The starting design is a 65-residue minibinder that lays two helices and their connecting loop against an Rrf2 family transcriptional regulator from Bacteroidota.

Target sequence: MNNVQFATYLHILVLLELNEGSLLSSSYISESININAAIVRKAVGELRQAGLVESKEGKGGGTRLSKAAKEILLSDIYKVINGVSILGKTNSPNPKCPIGKQINSHIIHLYSETEKSLVNHLQKITLEEFAGQFI

Starting design: SDELFRRIVATYLEIAQRLGVQSGSPLAKEIWRARRALKEAVREGVPPDEVRRAIEEFRRRYLGQ

Here is the predicted structure of the unmutated complex.
């Protein structure tokens, strides 16, 4: 998943919060996000593996939050994204260049510090607070 | 508790729709806070009949009678 993973997870979770008490189908979710239902099912599976949602299979089934939205931080959602840095991958520089042999260790450290700042910001916002913006 | 959550959600949406509540308005924030308080009462184990009465009062406060 590329740039849209966080937006997809967040949109799913907002729908589940705004419809608490009901199980939402992948079809309903896919229509709201305007993406293929198979992509929704994959995203739901990843959210379930992270402990953010639970699903009931079969007729009358669907998905709901596994815990209260006030207990879900936006950083918890960010952590579901697979391990590629938000700033992307690094090159394989020429090891015979004095700069080239050193640059990746400094870039990786810079990426780590930047990601820590992102996580620190997102952990201050709950799903419940974010969902309160919709009507 | 699923039934109570659904009833809270339905009442909240009915109020928002019938009053034409605008996103981000003071009224939108007010009814969201009331919705949150009702859901918290369910989570804290307030008796269902008491929650149902609170939901009806929430509805009545904004939709009248």
């Amino acid at each position: 998943m590329n740039n849209v993973q966080f937006a997809t997870y967040l949109h799913i979770l907002v729908l589940l919060e705004l419809n608490e008490g009901s199980l939402l189908s992948s079809s309903y979710i896919s229509e709201s996000i305007n993406i293929n239902a198979a992509i929704v099912r994959k995203a739901v599976g990843e959210l379930r593996q992270a402990g953010l949602v639970e699903s009931k299979e079969g007729k009358g089934g669907g998905t709901r939050l596994s815990k209260a939205a006030k207990e879900i931080l936006l950083s918890d959602i960010y952590k579901v994204i697979n391990g590629v840095s938000i700033l992307g991958k690094t090159n394989s520089p020429n090891p015979k260049c004095p700069i080239g042999k050193q640059i990746n260790s400094h870039i990786i450290h810079l990426y780590s510090e930047t990601e820590k700042s992102l996580v620190n910001h997102l952990q201050k916002i709950t799903l419940e607070e974010f969902a309160g913006q919709f009507i | 508790s699923d039934e109570l959550f659904r009833r809270i959600v339905a009442t909240y949406l009915e109020i928002a729709q019938r009053l034409g509540v605008q996103s981000g308005s003071p009224l939108a924030k007010e009814i969201w806070r009331a919705r949150r308080a009702l859901k918290e009462a369910v989570r804290e184990g307030v008796p269902p009949d008491e929650v149902r009465r609170a939901i009806e009062e929430f509805r009545r406060r904004y939709l009248g009678q």

All structures and outcomes here come from a model that predicts structure, and real binding may differ.

The binder's first helix runs along the target's loop at Glu20 and Gly21, while its connecting loop meets the target's C-terminal end around Gln133. The second helix sets Trp32 between the target's Leu18 and Gly132 and turns charged side chains toward the target's Glu17, Glu20, Lys70 and Glu128. Every mutation is in the binder, and each mutant is made from and compared with the working design, the best one up to that point.

The first mutant combines p.Phe5Met and p.Arg43Tyr, and its predicted affinity is higher. Methionine rests against the target's Glu20 as phenylalanine did. Tyrosine replaces a salt bridge to Glu20 with a hydrogen bond and stays against the target's Ala68, while the binder's Trp32 gains a hydrogen bond to the target's Glu128. Neither mutation can be credited alone, and both are carried forward.

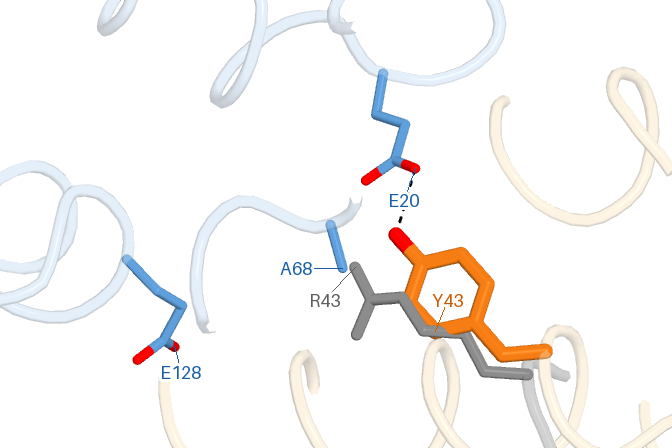
The p.Arg43Tyr site, with the old side chain gray, the new one orange, and target residues Glu20, Ala68 and Glu128 blue. The close-ups each come from a single predicted structure, whose polar contacts are dashed; some don't hold up in repeat predictions, and the text doesn't count them.

With p.Met5Lys and p.Lys39Arg, the design is far less likely to bind, by the model. The binder's Met5 had contacted the target's Glu20, and Lys39 had formed salt bridges with the target's Glu17 and Glu20. Although both replacements are positive and this patch is acidic, the mutant cannot be placed reliably, leaving the cause unresolved.

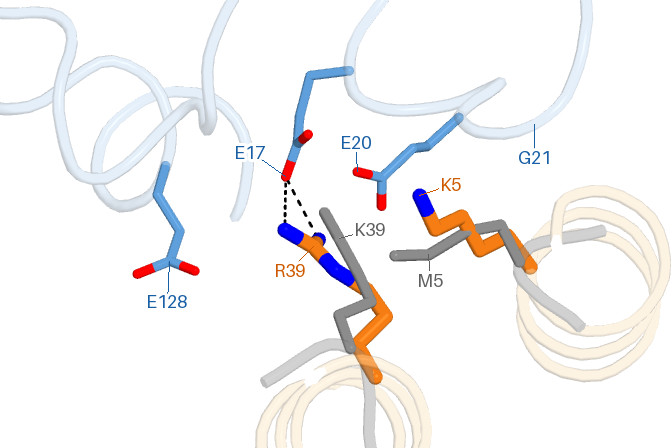
Mutations p.Lys39Arg and p.Met5Lys with target residues Glu17, Glu20, Gly21 and Glu128.

The modelled interface improves with p.Arg36Ala. In the second helix, arginine had lain against the target's Glu128 in a salt bridge, whereas alanine hardly reaches it. The binder also loses Trp32's hydrogen bond to that side chain and Val21's contact with the target's Ile135. These losses do not explain the gain, though a small neighbor may let Trp32 settle better. Ala36 joins the working design.

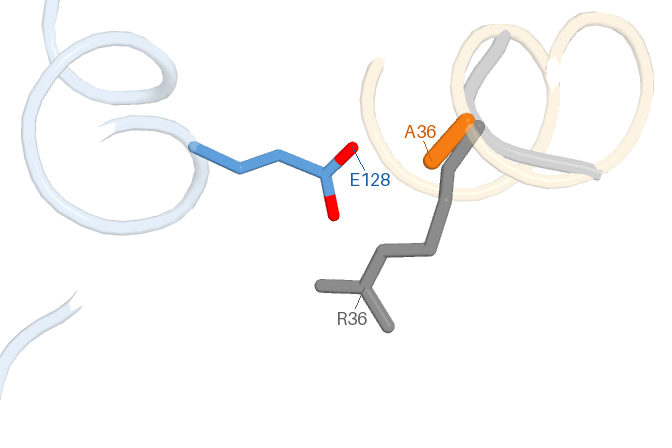
Mutation p.Arg36Ala beside the target's Glu128.

In the first helix, p.Arg6Val is predicted to diminish binding sharply. Valine still touches the target's Gly21 but cannot donate arginine's hydrogen bond to its backbone. New contacts elsewhere do not compensate, suggesting that this bond helps hold the helix against the target's loop.

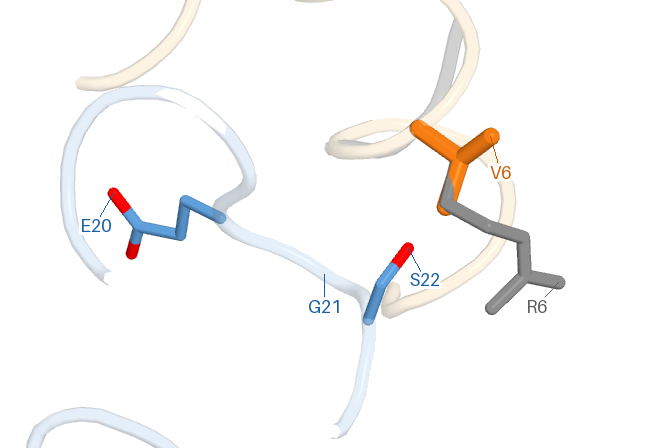
Mutation p.Arg6Val with the target's Glu20, Gly21 and Ser22.

Together, p.Arg35Asn and p.Glu40Trp are computed to be highly unfavorable. The binder's Arg35 had engaged both the backbone and the charge of the target's Glu17, and Glu40 had paired with the target's Lys70. Both binder charges disappear, and no dependable arrangement of the complex emerges.

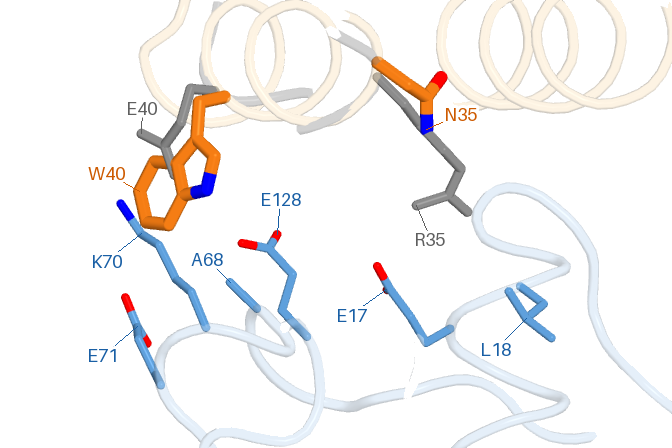
Mutations p.Glu40Trp and p.Arg35Asn, overlaid on the working design's pose, near the target's Glu17, Leu18 and Lys70.

On its own, p.Glu40Trp gives much lower predicted affinity. Tryptophan leans on the target's Lys70 where glutamate had made a salt bridge. A bulky, mostly nonpolar ring probably suits this charged spot poorly.

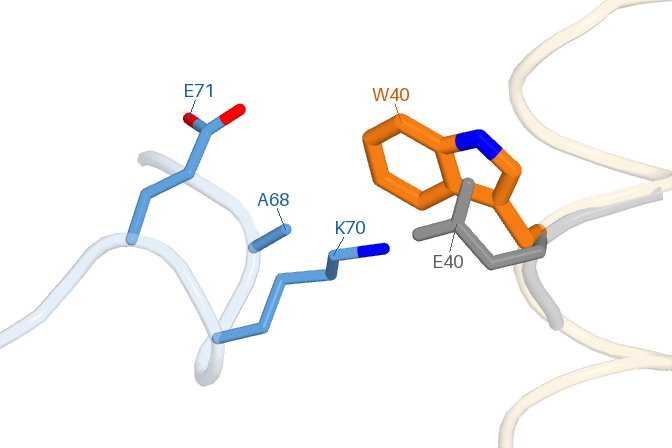
Mutation p.Glu40Trp with the target's Ala68, Lys70 and Glu71.

Pairing p.Thr11Val with p.Tyr43Arg leaves predicted affinity about the same. Binder position 11 has no persistent contact with the target in either form. Arginine at 43 trades the hydrogen bond with the target's Glu20 for a salt bridge and remains against Ala68. Neither mutation is kept.

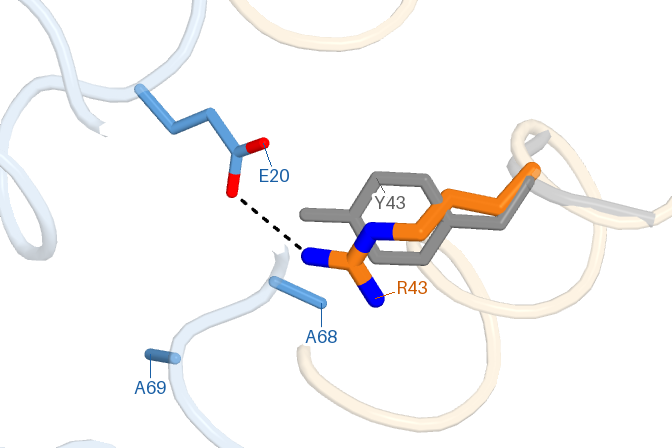
Mutation p.Tyr43Arg with the target's Glu20, Ala68 and Ala69.

With p.Trp32Tyr, the modelled interface deteriorates severely. Tyrosine preserves the contacts with the target's Glu128, Ala131 and Gly132, including a hydrogen bond to the Glu128 backbone, and adds a hydrogen bond to Glu17. However, it loses the target's Leu18. The larger indole seems to span this hydrophobic surface in a way that an extra polar bond cannot replace.

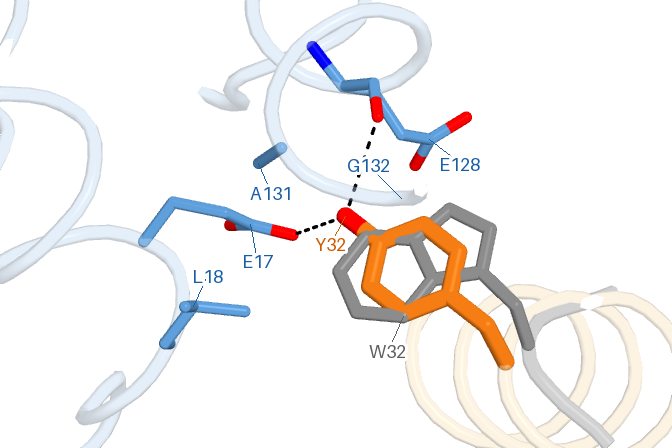
Mutation p.Trp32Tyr among target residues Glu17, Leu18, Glu128, Ala131 and Gly132.

A mutant carrying p.Met5His, p.Ser23Thr and p.Trp32Tyr is, by the model, much less likely to bind. The original residues had met the target at Glu20, Gln133 and the surface around Leu18, respectively, and the new placement is too uncertain to interpret. Tyrosine at 32 could account for the drop, so little can be said of the other two.

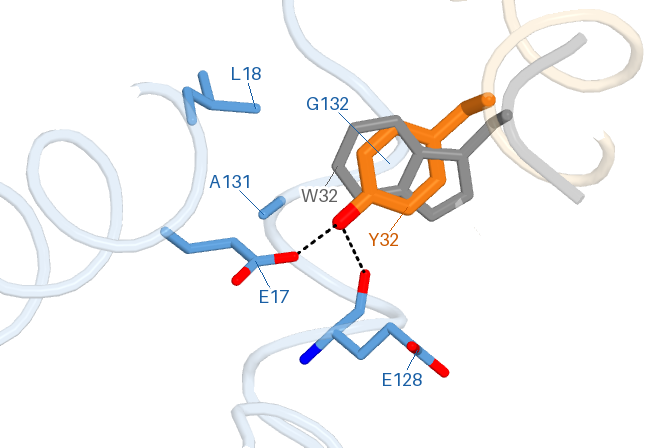
The p.Trp32Tyr site with the target's Glu17, Leu18, Glu128, Ala131 and Gly132.

The combination of p.Val9Asn and p.Tyr43Arg is computed to be roughly neutral. The binder's Val9 had only grazed the target's Leu18 and Glu20, whereas asparagine hydrogen-bonds to the Glu20 backbone. Arginine again pairs with that glutamate. The added bond brings no evident benefit, and the working design stands.

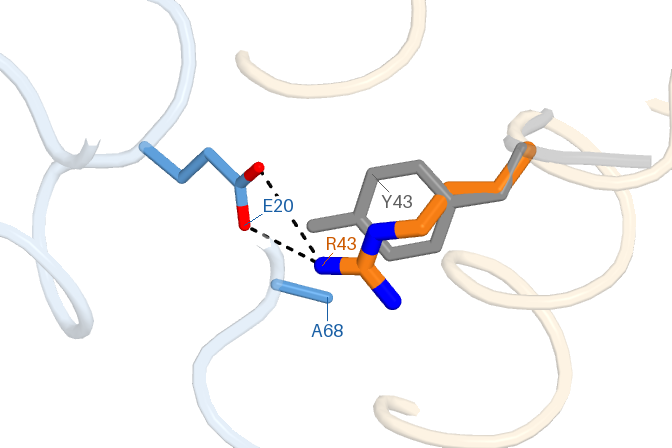
Mutation p.Tyr43Arg beside the target's Glu20 and Ala68.

Predicted affinity is far lower with p.Val9Asn, p.Trp32Tyr and p.Glu40Asp. Asparagine again bonds to the backbone of the target's Glu20, and aspartate maintains the salt bridge to Lys70. Tyrosine once more gains the target's Glu17 and loses Leu18, the likeliest cause given its effect alone.

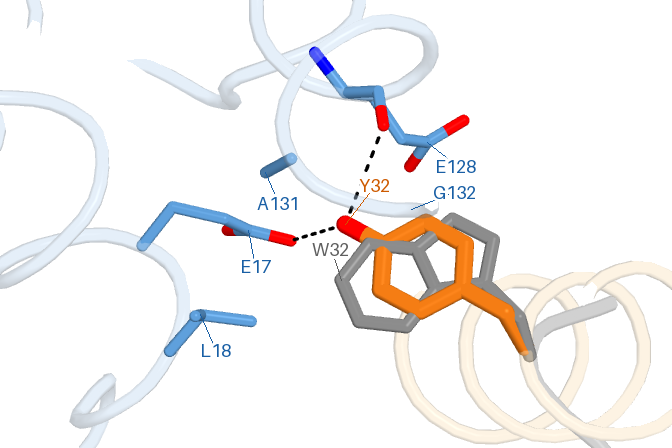
Target residues Glu17, Leu18, Glu128, Ala131 and Gly132 around p.Trp32Tyr.

Introducing p.Arg35Tyr and p.Glu40Gln is predicted to diminish binding greatly. Neutral side chains replace the salt-bridge partners of the target's Glu17 and Lys70, and the model finds no convincing way to seat the binder. Losing Arg35 is a plausible cause, but its share cannot be separated.

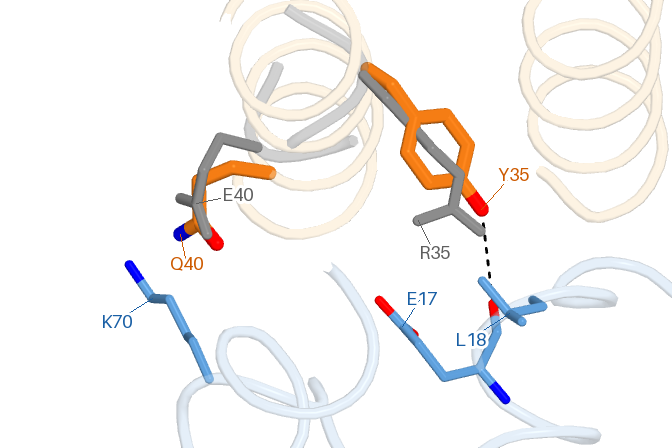
Mutations p.Arg35Tyr and p.Glu40Gln with the target's Glu17, Leu18 and Lys70.

In the binder's loop, p.Ser23Leu is computed to be strongly unfavorable. Serine had hydrogen-bonded to the backbone of the target's Gln133, while leucine lies against Phe134 and Ile135 instead. A nonpolar side chain may draw the loop into a poorer fit with the target's tail.

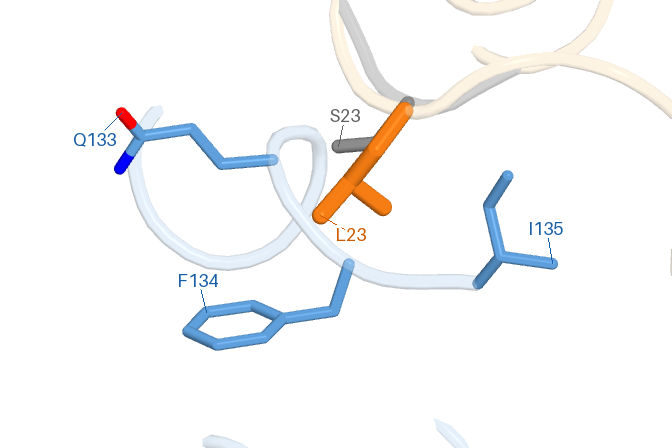
Mutation p.Ser23Leu with the target's Gln133, Phe134 and Ile135.

Taken alone, p.Tyr43Arg makes little difference to predicted affinity and is not adopted. Either side chain offers a polar tip to the target's Glu20 and a nonpolar surface to Ala68. This equivalence hints that Met5 mattered more in the first mutant, although the background has since changed.

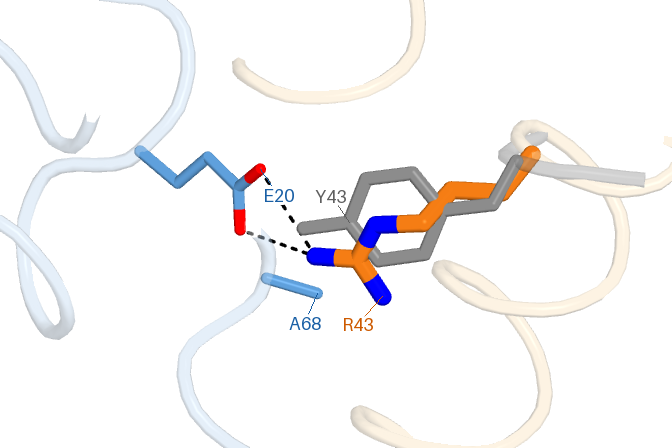
The target's Glu20 and Ala68 next to p.Tyr43Arg.

The modelled interface deteriorates with p.Met5Leu, p.Ser23Pro and p.Tyr43Arg. Leucine touches the target's Gly21 as well as Glu20, and proline exchanges the bond to the target's Gln133 for contact with Ile135. Arginine, paired with Glu20, is neutral alone, so the cost probably lies at binder position 5 or 23.

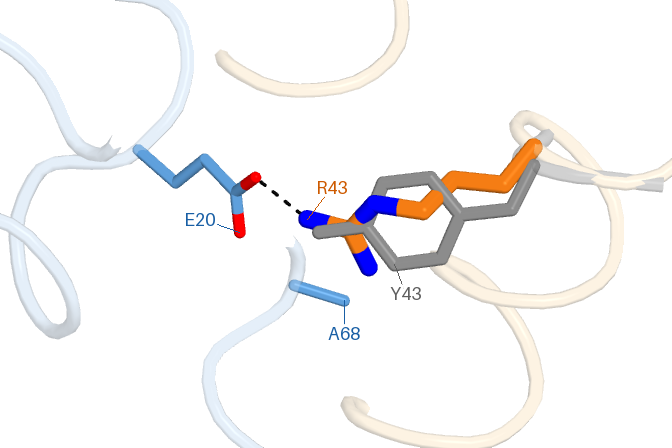
The p.Tyr43Arg site with target residues Glu20 and Ala68.

By the model, p.Tyr12Ser, p.Ser23His and p.Arg35Ala make binding far less likely. The binder's Tyr12 had only brushed the target's Phe134 and Ile135, whereas Ser23 and Arg35 had bonded to the target's Gln133 and Glu17, respectively. As with the other mutants lacking Arg35, no trustworthy complex results.

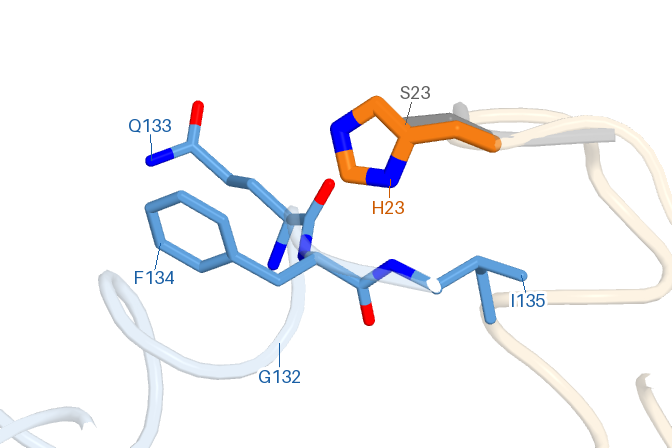
Mutation p.Ser23His, overlaid on the working design's pose, with target residues Gly132 through Ile135.

With p.Ala16Ile, p.Glu40His and p.Tyr43Trp, predicted affinity holds about level. Isoleucine makes less contact with the target's Ile135 than alanine did. Histidine gives up the salt bridge but stays against the target's Lys70 and hydrogen-bonds to Glu128, while the binder's Glu44 takes over the pairing with Lys70. Tryptophan retains a hydrogen bond to the target's Glu20 and spreads over Ser66 through Ala68. Losses elsewhere, including the binder's Ser23 hydrogen bond, may offset these gains, and the mutant is set aside.

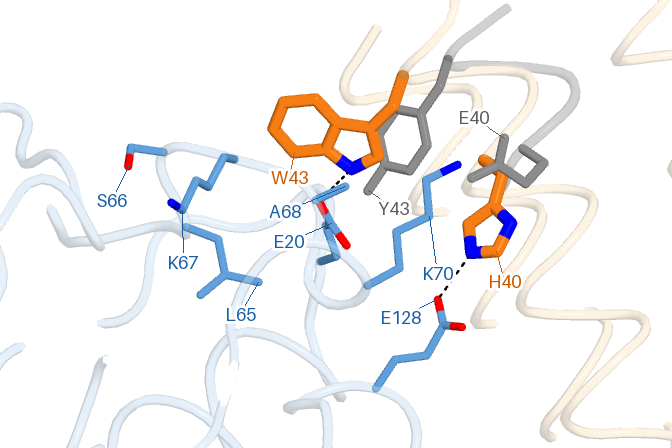
Mutations p.Tyr43Trp and p.Glu40His with the target's Glu20, Ser66, Lys67, Ala68, Lys70 and Glu128.

The mutation p.Ser23Glu is computed to be about neutral and is not retained. Glutamate loses the backbone bond to the target's Gln133 and only skims that residue and Ile135. The bond therefore looks dispensable, and leucine's penalty more likely reflects its nonpolar bulk.

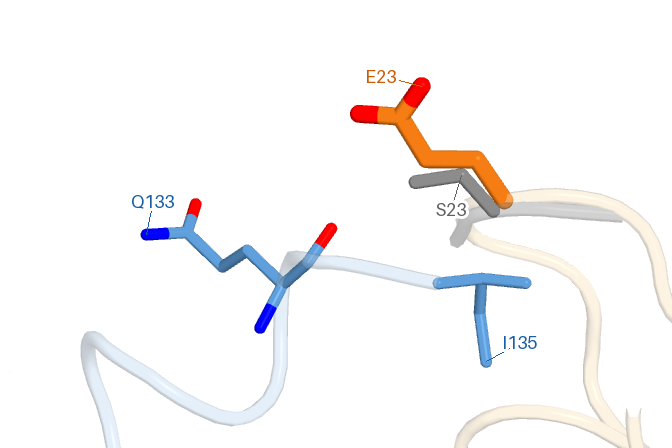
Mutation p.Ser23Glu near the target's Gln133 and Ile135.

Combining p.Leu13Gln, p.Glu40Asp and p.Ala41Leu is predicted to boost binding. Glutamine comes just within reach of the target's Leu18, aspartate keeps the Lys70 salt bridge on a shorter side chain, and binder position 41 still makes no lasting contact. The binder's Val21 also regains the target's Ile135. These small shifts do not identify a cause, and all three mutations are kept.

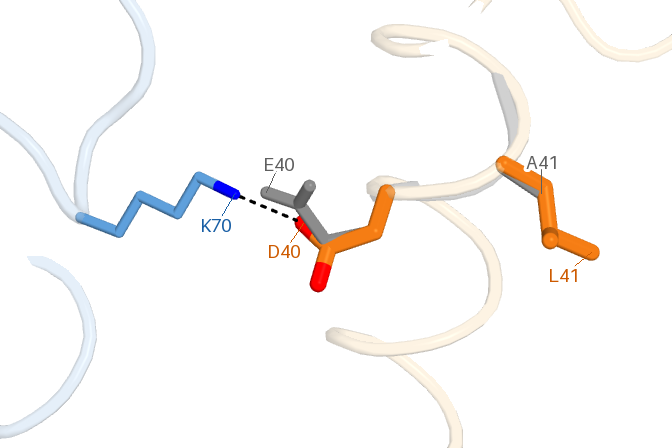
Mutations p.Glu40Asp and p.Ala41Leu with the target's Lys70.

The best design overall carries p.Phe5Met, p.Leu13Gln, p.Arg36Ala, p.Glu40Asp, p.Ala41Leu and p.Arg43Tyr. Its interface is modelled with confidence, and its predicted affinity is far higher than that of the starting design.

Final design: SDELMRRIVATYQEIAQRLGVQSGSPLAKEIWRARAALKDLVYEGVPPDEVRRAIEEFRRRYLGQ

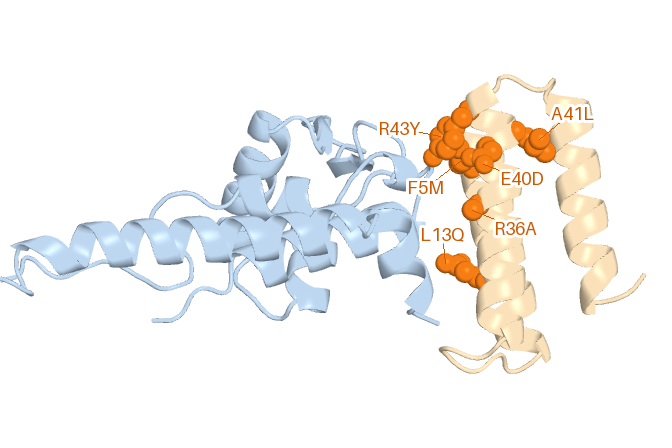
The whole final complex, with the target pale blue, the binder pale orange, and side chains that differ from the start as orange spheres.

Against this target, the predictions favor a tryptophan at binder position 32, spanning the target's Leu18, Glu128, Ala131 and Gly132, and an arginine at 6 that bonds to the backbone of the target's Gly21. They also favor keeping the binder's Arg35 and Lys39 opposite the target's acidic Glu17 and Glu20, though that evidence comes only from combined mutations. Binder position 40 suits an acidic partner for the target's Lys70, and histidine is tolerated in a mutant where the binder's Glu44 fills that role.

Elsewhere on the binder, the predictions prefer alanine to arginine at 36, and accept tyrosine or arginine at 43 and serine or glutamate at 23. They argue against valine at 6, leucine at 23, tyrosine at 32 and tryptophan at 40, even where these residues make new contacts.